# Mutating an antibody Fv against a carrier domain-containing protein

The target was a carrier domain-containing protein from Alphaproteobacteria.

Target sequence: MKEIVKRSIEELNELLPMQKKLSIEEKTPLVGEKSSLESIDLVNLFVCLEKNLKEKKNHTLTFDEILQNIEHLKTVGSLELFLTKKFENEKK

Starting Fv, numbered sequentially along each chain: VH: QVQLQQPGAELVKPGASVKLSCKASGYTSFFDEMHWVKQRPGRGLEWIGRIDLLTGLTKYNEKFKSKATLTVDKPSSTAYMQLSSLTSEDSAVYYCARLDFFRYRSPWYWGQGTTVTVSS VL: QAVVTQESALTTSPGETVTLTCRSSTGAVTAGGLANWVQEKPDHLFTGLIGGTTNRMPGVPARFSGSLIGNKAALTITGAQTEDEAIYFCALRIGSHTVFGGGTKLTVL

A model of the two together, with the target as the first chain:
């Protein structure tokens, strides 16, 4: 999942102004008080994630699933963990 | 689908404050912005600012930064704009307009506007 | 600060195709500008037409389309009708702010 998240953030950064571009580190904030991302930025990130998960792993992620878990997606690291746990169970 | 309800008119005295409401119905997404727009006759539309309904982040036109305060009450689906230290220059129609990113790149949904009259 | 420029007035006839444009003083309008087109009819009746540069609001007639043409956002009305006589505003996201154009008065004769 780490590579998919990395690629999705790189694609998001292409849409962001220089001062909003994200570093790709586990502690980098996505949602919450230290994040500068707005709703449009998060939607763009999740569109990129949805695309990359489908293309690279044939996994389906919906925006409703993201909404239900938004409190667990505060950082790059927590996003990676969420995706790993989610699709670990779907293999079964 | 989304409808925004605003009171039709507010009559207020110079120097007072007013809190304008904008109630959304028919909507459940978090990925929204609420924008506020001022219209005076012959002066076109002026963007006042926005509040991000997911994050609470606000952005203001510099012209309105000390005039307007944007808040939202999520349980009632109601956005508010408080205008302070009212003068005759604040007499205008004020619109709320909602931008829903859940379906990505949606057009704005407009309220009907509130006419604010500041009487001396 | 950024200025968004529209034609002040355009005249067309029923059945004709007319294109309204929206230019930014800061440079070319891109998809990131999230161009929004809004119709104002008498008595402050505002109707959202187009958002995100190309996305038509539900219920908006198919004759309205949004695009990027050259360095500008554009609203095209294909087969204009008399009820399309209105003022059309565009709004662009420039940096962290939104900027309205001055509006185009469309006359349909």
């Amino acid at each position: 999942m780490k590579e998919i998240v990395k690629r999705s953030i790189e694609e998001l950064n292409e849409l962001l102004p220089m001062q909003k571009k994200l570093s790709i580190e586990e502690k980098t904030p996505l949602v919450g008080e230290k994040s500068s991302l707005e709703s449009i930025d998060l939607v763009n990130l999740f569109v990129c994630l949805e695309k990359n998960l489908k293309e690279k792993k044939n996994h389906t992620l919906t925006f409703d699933e993201i909404l239900q878990n938004i409190e667990h997606l505060k950082t790059v690291g927590s996003l990676e963990l969420f995706l790993t746990k989610k699709f670990e169970n779907e293999k079964k | 689908q989304v409808q925004l309800q605003q009171p039709g008119a507010e009559l207020v005295k110079p120097g007072a404050s007013v809190k304008l409401s904008c109630k959304a119905s028919g909507y459940t997404s978090f990925f929204d912005e609420m924008h506020w727009v001022k219209q005076r006759p012959g002066r076109g539309l002026e963007w006042i600012g926005r509040i991000d309904l997911l994050t609470g982040l606000t952005k203001y036109n510099e012209k309105f930064k000390s005039k307007a305060t944007l808040t939202v009450d999520k349980p009632s689906s109601t956005a508010y704009m408080q205008l302070s230290s009212l003068t005759s220059e604040d007499s205008a129609v004020y619109y709320c307009a909602r931008l829903d990113f859940f379906r990505y790149r949606s057009p704005w949904y407009w309220g009907q506007g509130t006419t604010v009259t500041v009487s001396s | 600060q950024a200025v968004v420029t529209q034609e002040s007035a355009l005249t067309t006839s029923p059945g004709e195709t007319v294109t309204l444009t929206c230019r930014s003083s800061t440079g070319a309008v891109t998809a990131g500008g999230l161009a929004n087109w809004v119709q104002e009819k008498p008595d402050h009746l505002f109707t959202g037409l187009i958002g995100g540069t190309t996305n038509r609001m539900p219920g908006v007639p198919a004759r309205f389309s949004g695009s990027l043409i050259g360095n500008k956002a554009a609203l095209t009305i294909t087969g204009a009708q008399t009820e399309d006589e209105a003022i059309y505003f565009c709004a662009l996201r420039i940096g962290s702010h939104t900027v309205f154009g001055g509006g185009t008065k469309l006359t349909v004769l």

All structures and binding effects described here were predicted by computation, not measured in a laboratory.

## Mutant 1

The mutations were heavy-chain Phe31Leu + Asp52Ser. Phe31, in CDR-H1, had rested against target Ser39, Val43, Phe46 and Leu67. Asp52, in CDR-H2, had hydrogen-bonded to the side chain and backbone of target Ser39, close to the like-charged Glu38.

For this pair, the predicted binding verdict was strongly unfavorable, and the starting Fv remained the working design. The mutant could not be placed reliably on the target. Serine may have been too short to preserve the hydrogen bonds, outweighing any relief of charge repulsion.

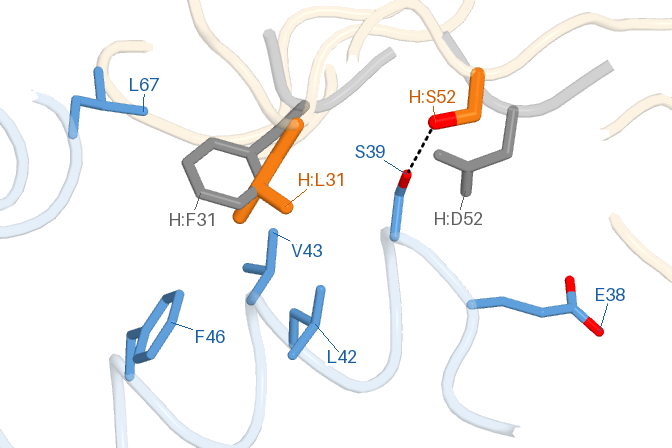
Heavy-chain Phe31Leu + Asp52Ser near target Glu38, Ser39 and Phe46, with old side chains gray, new ones orange and target residues blue. Throughout, dashed lines are the polar contacts of just the one model drawn; the text goes by what most predictions agree on, which may be fewer bonds.

## Mutant 2

Heavy-chain Thr55Leu + Phe102Pro came with light-chain Leu34Phe. Thr55 had grazed target Leu37, Phe102 had grazed target Leu67, and Leu34 had leaned on target Ile40.

The model suggested that these mutations left affinity far lower, and they were dropped. No dependable binding geometry emerged. Proline could have distorted CDR-H3, or either enlarged side chain could have crowded the interface.

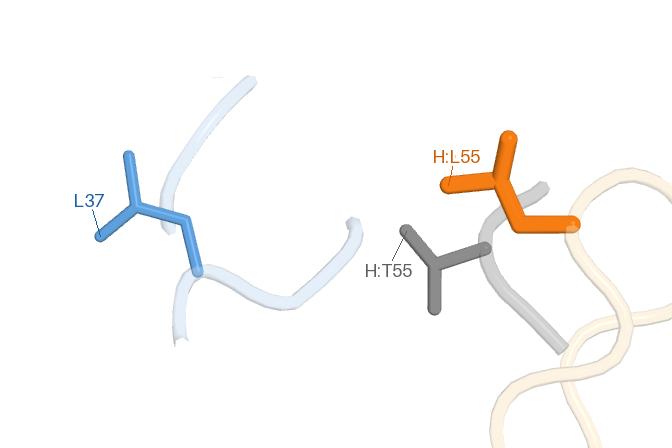
Heavy-chain Thr55Leu beside target Leu37, overlaid on the working design's pose.

## Mutant 3

Heavy-chain Phe31Leu + Phe102Trp altered two rings near target Leu67. Phe102 had only brushed it, whereas Phe31 had lain against it and target Ser39, Val43 and Phe46.

So mutated, the binder was predicted to bind more readily, and it became the working design. Leu31 contacted target Ser39, Leu42, Val43 and Leu67, while Trp102 covered target Phe63, Asp64 and Leu67. The larger ring plausibly buried more nonpolar surface. Leucine's acceptability here also pointed to Asp52Ser as the likelier problem in mutant 1.

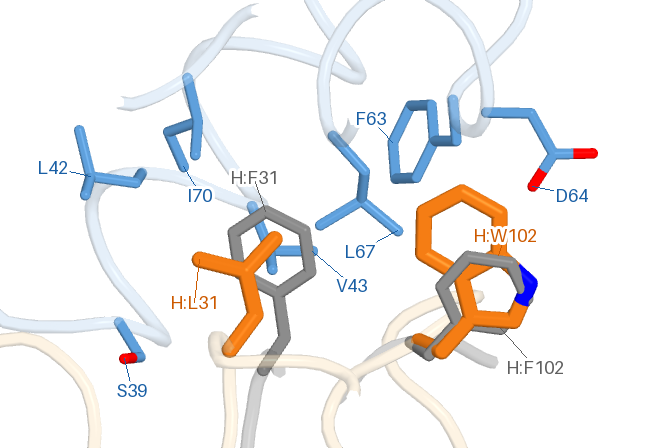
Heavy-chain Phe31Leu + Phe102Trp with target Leu42, Val43, Phe63, Asp64 and Leu67.

## Mutant 4

Next came heavy-chain Asp32Arg + Asp52Phe + Tyr104Arg. Asp32 had skimmed target Ser39, Asp52 had hydrogen-bonded to it, and Tyr104 had lacked a steady partner.

Owing to these mutations, the modelled complex weakened greatly, so none was kept. Its arrangement was uncertain, but a phenylalanine side chain cannot supply aspartate's hydrogen bonds, which again cast suspicion on position 52.

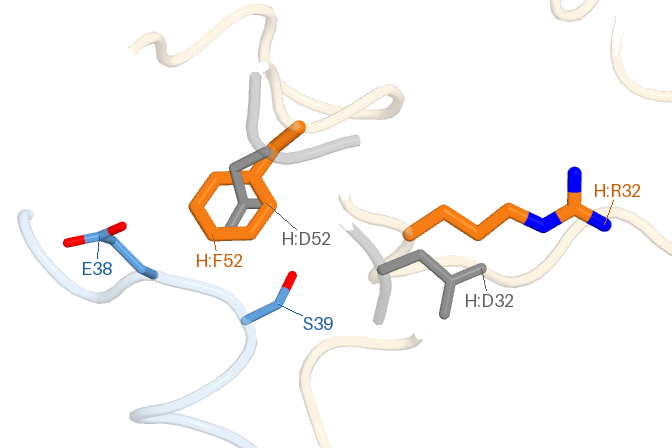
Heavy-chain Asp32Arg + Asp52Phe near target Glu38 and Ser39, overlaid on the working design's pose.

## Mutant 5

This mutant carried heavy-chain Leu31Trp + Leu57Lys. Leu31 had sat against target Ser39, Leu42, Val43 and Leu67, while Leu57 had scarcely reached target Glu38.

The computed verdict on the pair was unfavorable, and the working design stood. Trp31 gained target Phe46, Phe63 and Ile66 but left Ser39 and Leu42. Lys57 met target Ser36 and hydrogen-bonded to the backbone of target Ser35. Heavy-chain Phe101 lost target Val43, suggesting that tryptophan's bulk disturbed neighboring packing.

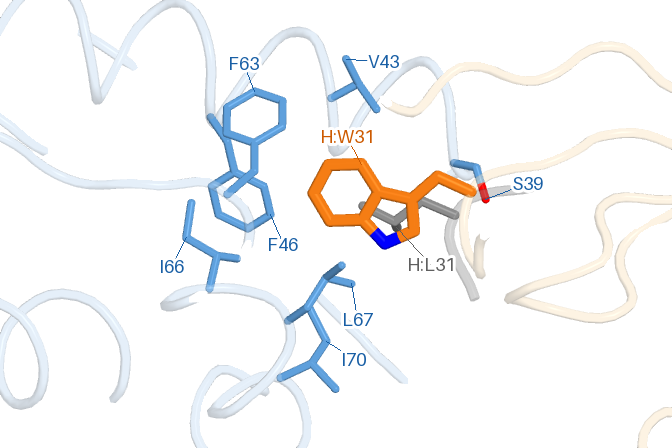
Heavy-chain Leu31Trp among target Val43, Phe46, Phe63, Ile66 and Leu67.

## Mutant 6

Heavy-chain Leu31Thr + Leu57Met + Phe101Tyr changed the same two leucines, plus a ring that had lain on target Ser39, Ile40 and Val43.

The model put affinity much lower than before, and the set was discarded. No trustworthy contacts could be assigned. Threonine and tyrosine both brought hydroxyls to largely nonpolar sites, where burying them may have been costly.

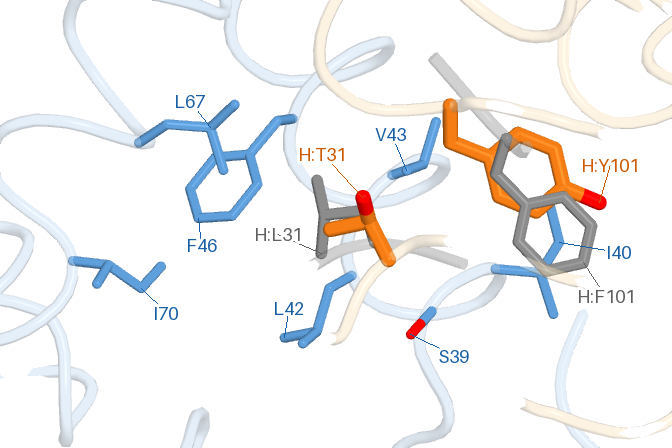
Heavy-chain Leu31Thr + Phe101Tyr near target Ser39, Ile40, Leu42 and Val43.

## Mutant 7

Heavy-chain Leu54Phe + Leu57Ile accompanied light-chain Gly32Arg. Leu54 had made only glancing contact with target Ser39 and Leu42, as had Leu57 with target Glu38. Gly32, in CDR-L1, had touched nothing consistently.

With these mutations, the binder was expected to engage its target more readily, and all were carried forward. Phe54 reached target Val31, Leu42 and Ile70, a hydrophobic patch suited to a broad ring. Ile57 and heavy-chain Thr55 settled against target Glu38, while light-chain Arg32 and Leu34 met target Leu15 and Ile40, respectively. Any of this added packing could have contributed.

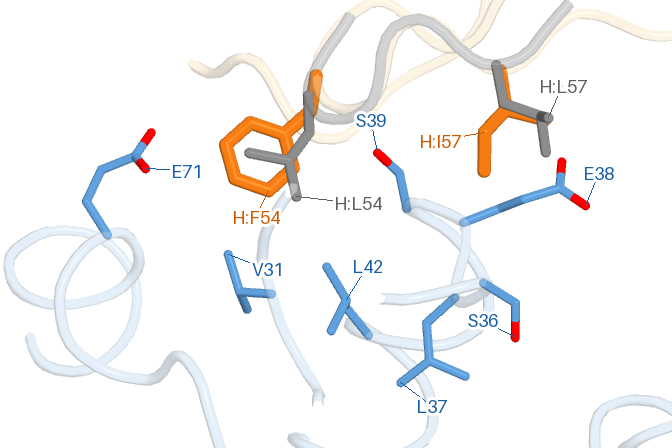
Heavy-chain Leu54Phe + Leu57Ile with target Val31, Glu38 and Leu42.

## Mutant 8

The mutations were heavy-chain Ser29Lys + Phe54His + Tyr104Phe. Ser29 had brushed target Leu67, and Phe54 had covered its hydrophobic patch. Tyr104 by now lay on target Val47 and hydrogen-bonded to target Glu50.

With this set, the predicted complex weakened, so the working design was unchanged. Neither Lys29 nor His54 held a steady contact, and some packing on target Glu38, Ser39 and Ile40 disappeared. Phe104 spread over target Ile40, Val43, Asn44 and Val47, and other contacts formed, but these apparently could not offset the more polar histidine leaving the patch.

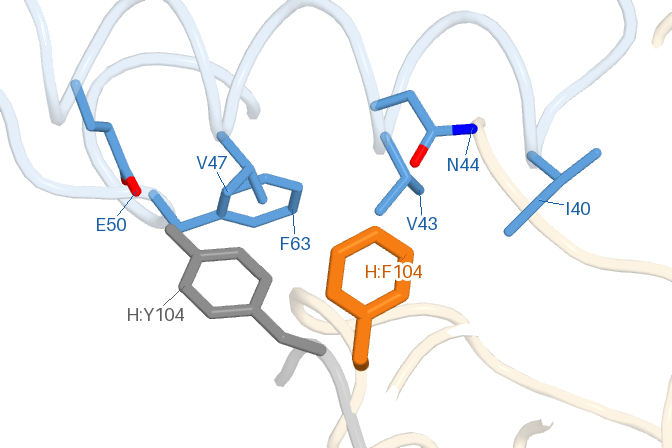
Heavy-chain Tyr104Phe beside target Ile40, Val43, Asn44, Val47 and Glu50.

## Mutant 9

Heavy-chain Asp32Ala + Arg103Gly + Tyr104Gln shrank three side chains. Asp32 had grazed target Ser39, Arg103 had lacked a stable contact, and Tyr104 had engaged target Val47 and Glu50.

Here the predicted verdict was favorable, giving a new working design. Ala32 still grazed target Ser39, Gly103 lightly touched target Val43, Val47 and Phe63, and Gln104 kept only target Val47. Heavy-chain Leu31 regained target Leu42. These contacts did not readily explain the improvement, though the hydrogen bond to target Glu50 appeared dispensable.

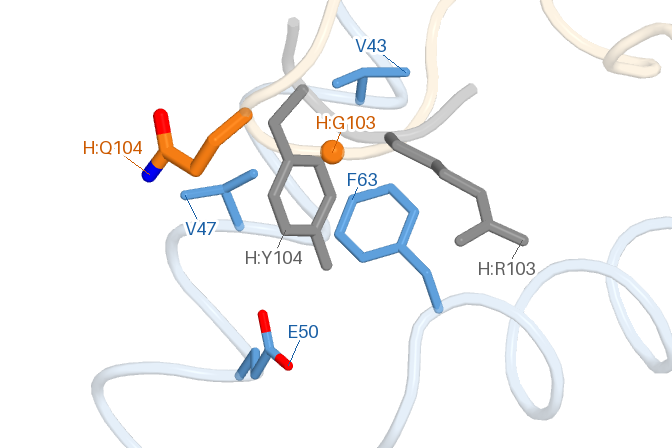
Heavy-chain Arg103Gly + Tyr104Gln with target Val43, Val47, Glu50 and Phe63.

## Mutant 10

Heavy-chain Leu31Phe was combined with light-chain Leu34Arg + Ser96Gly. Leu31 had nestled among target Ser39, Leu42, Val43, Phe46, Leu67 and Ile70. Leu34 had touched target Ile40, and Ser96 had no regular partner.

The model suggested that affinity stayed about where it was, and the mutations were not adopted. Phe31 kept leucine's contacts except target Ile70, which heavy-chain Phe54 also lost. Arg34 still lay on target Ile40, perhaps through its aliphatic stem, so similar packing probably accounted for the similar result.

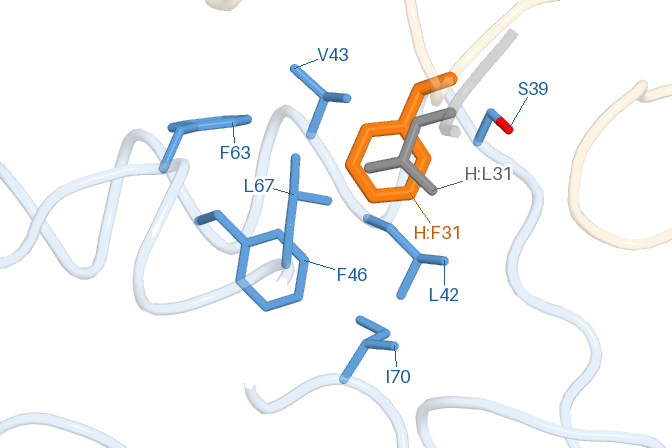
Heavy-chain Leu31Phe among target Leu42, Val43, Phe46, Leu67 and Ile70.

## Mutant 11

Heavy-chain Leu31Val + Gly103Phe came with light-chain Leu34Ala. Leu31 had bridged the target helices bearing Val43 and Leu67, Gly103 had skimmed target Val43, Val47 and Phe63, and Leu34 had met target Ile40.

Thus altered, the binder was predicted to bind less readily and was set aside. Val31 retained only target Ser39 and Leu67, and Ala34 lost steady contact. The shortened side chains probably surrendered more than Phe103 gained against target Val47 and Phe63.

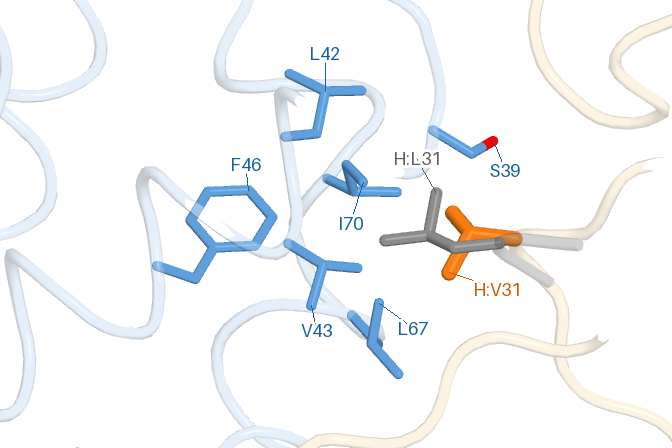
Heavy-chain Leu31Val with target Ser39, Leu42, Val43, Phe46 and Leu67.

## Mutant 12

This mutant bore heavy-chain Leu31Phe + Phe54Leu + Gly103Tyr. Leu31 had spanned the two target helices, Gly103 had brushed them, and Phe54 had covered target Val31, Leu42 and Ile70.

Owing to the combination, the computed complex weakened, and the working design stayed. Phe31 kept most contacts and heavy-chain Trp102 gained target Phe63, which Tyr103 hardly reached. Leu54 merely grazed target Ser39 and Leu42. As in mutant 8, losing Phe54 was a likely cause.

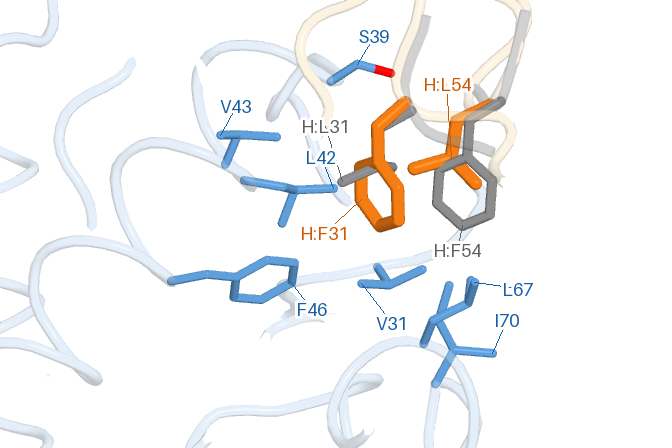
Heavy-chain Leu31Phe + Phe54Leu near target Val31, Leu42, Phe46 and Ile70.

## Mutant 13

Heavy-chain Asp52Glu + Thr55Met + Ile57Val all fell in CDR-H2. Asp52 had hydrogen-bonded to target Ser39, while Thr55 and Ile57 had rested on target Glu38.

The modelled verdict on this trio was strongly unfavorable, and it was rejected. Glu52 kept the side-chain bond to target Ser39 but lost the backbone one. Met55 shifted to target Gly32, and heavy-chain Leu31 lost target Phe46. Val57 stayed on target Glu38, which gained a salt bridge from light-chain Arg93. Glutamate's extra length may have spoiled a precise fit despite conserving the charge.

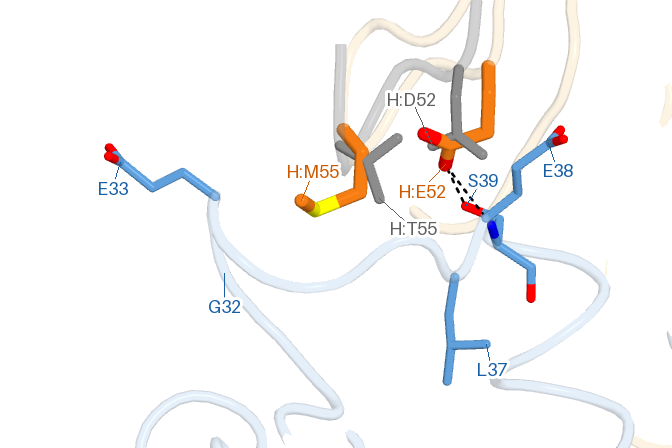
Heavy-chain Asp52Glu + Thr55Met beside target Gly32, Glu38 and Ser39.

## Mutant 14

Heavy-chain Leu31Asp joined light-chain Arg32Phe + Leu34Tyr. Leu31 had occupied the nonpolar surface between the target helices, while Arg32 and Leu34 had touched target Leu15 and Ile40, respectively.

The model indicated far lower affinity, so nothing was retained. Asp31 contacted only target Ser39, and heavy-chain Phe54 lost its entire patch. Phe32 added target Asn44, Val47 and Cys48, and Tyr34 hydrogen-bonded to target Asn44. The cost of placing a charge against hydrophobic residues probably overwhelmed those gains.

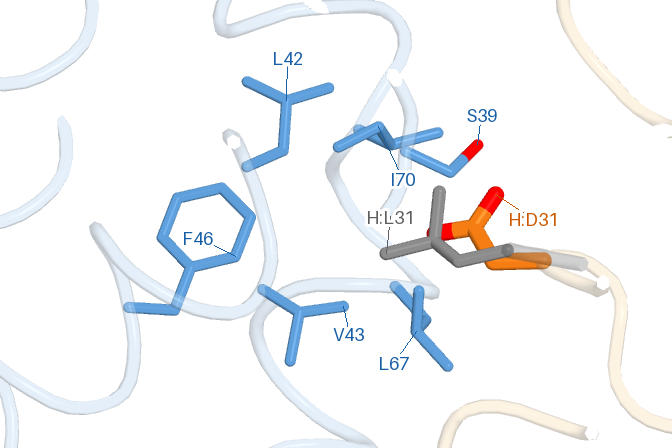
Heavy-chain Leu31Asp with target Ser39, Leu42, Val43, Phe46 and Leu67.

## Mutant 15

The mutations were heavy-chain Leu31Phe + Ser106Gln + Pro107Glu. Leu31 had contacted target Ser39, Leu42, Val43, Phe46, Leu67 and Ile70, whereas neither CDR-H3 residue had a lasting contact.

Carrying these, the binder was predicted to bind more readily and became the working design. Phe31 exchanged target Ile70 for Phe63, Gln106 grazed target Ile40, and Glu107 found no steady partner. Light-chain Arg93 formed a salt bridge with target Glu38, and heavy-chain Ile57 gained target Ser36, although heavy-chain Phe101 lost target Val43. Since mutants 10 and 12 also contained Leu31Phe without improving, an indirect effect of the CDR-H3 mutations seemed possible.

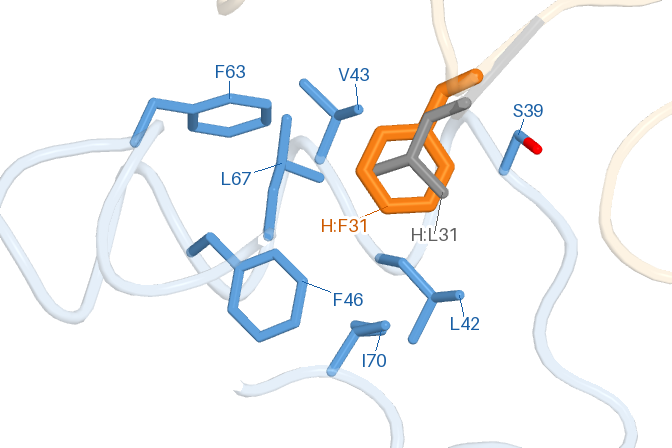
Heavy-chain Leu31Phe among target Leu42, Val43, Phe46, Phe63 and Leu67.

## What the predictions favored

Mutant 15 was the best design overall, predicted to bind far better than the start, with a confidently modelled interface. It carried heavy-chain Asp32Ala + Leu54Phe + Leu57Ile + Phe102Trp + Arg103Gly + Tyr104Gln + Ser106Gln + Pro107Glu and light-chain Gly32Arg. Heavy-chain position 31 had returned to phenylalanine.

Final sequence: VH: QVQLQQPGAELVKPGASVKLSCKASGYTSFFAEMHWVKQRPGRGLEWIGRIDLFTGITKYNEKFKSKATLTVDKPSSTAYMQLSSLTSEDSAVYYCARLDFWGQRQEWYWGQGTTVTVSS VL: QAVVTQESALTTSPGETVTLTCRSSTGAVTARGLANWVQEKPDHLFTGLIGGTTNRMPGVPARFSGSLIGNKAALTITGAQTEDEAIYFCALRIGSHTVFGGGTKLTVL

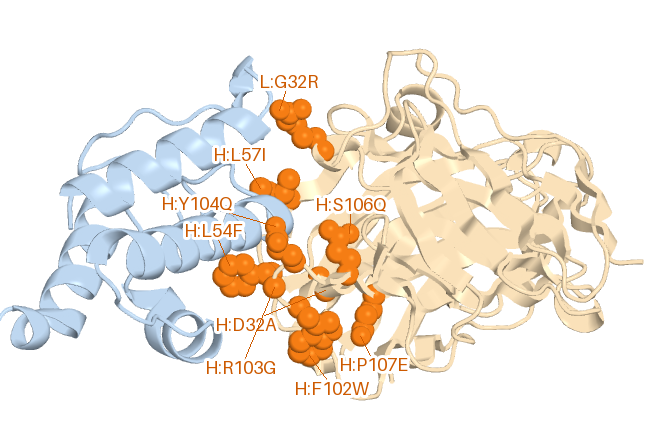
The whole final complex, with the target pale blue, the binder pale orange and side chains differing from the start as orange spheres.

Because mutations always came in groups, preferences at single positions remained inferences. On the target's hydrophobic face, the predictions favored phenylalanine or leucine at heavy-chain 31 and phenylalanine at heavy-chain 54, with heavy-chain Phe101 and light-chain Leu34 covering target Ile40. At the neighboring polar site, they favored heavy-chain Asp52 hydrogen-bonding to target Ser39. Target Glu38 was held by salt bridges from heavy-chain Arg50 and light-chain Arg93, with heavy-chain Thr55 and Ile57 alongside.

The heavy-chain choices to avoid, on these predictions, were small, polar, charged or oversized side chains at 31, leucine or histidine at 54, and replacement of Asp52, even by glutamate. Extra contacts elsewhere did not rescue mutants that gave up these central interactions.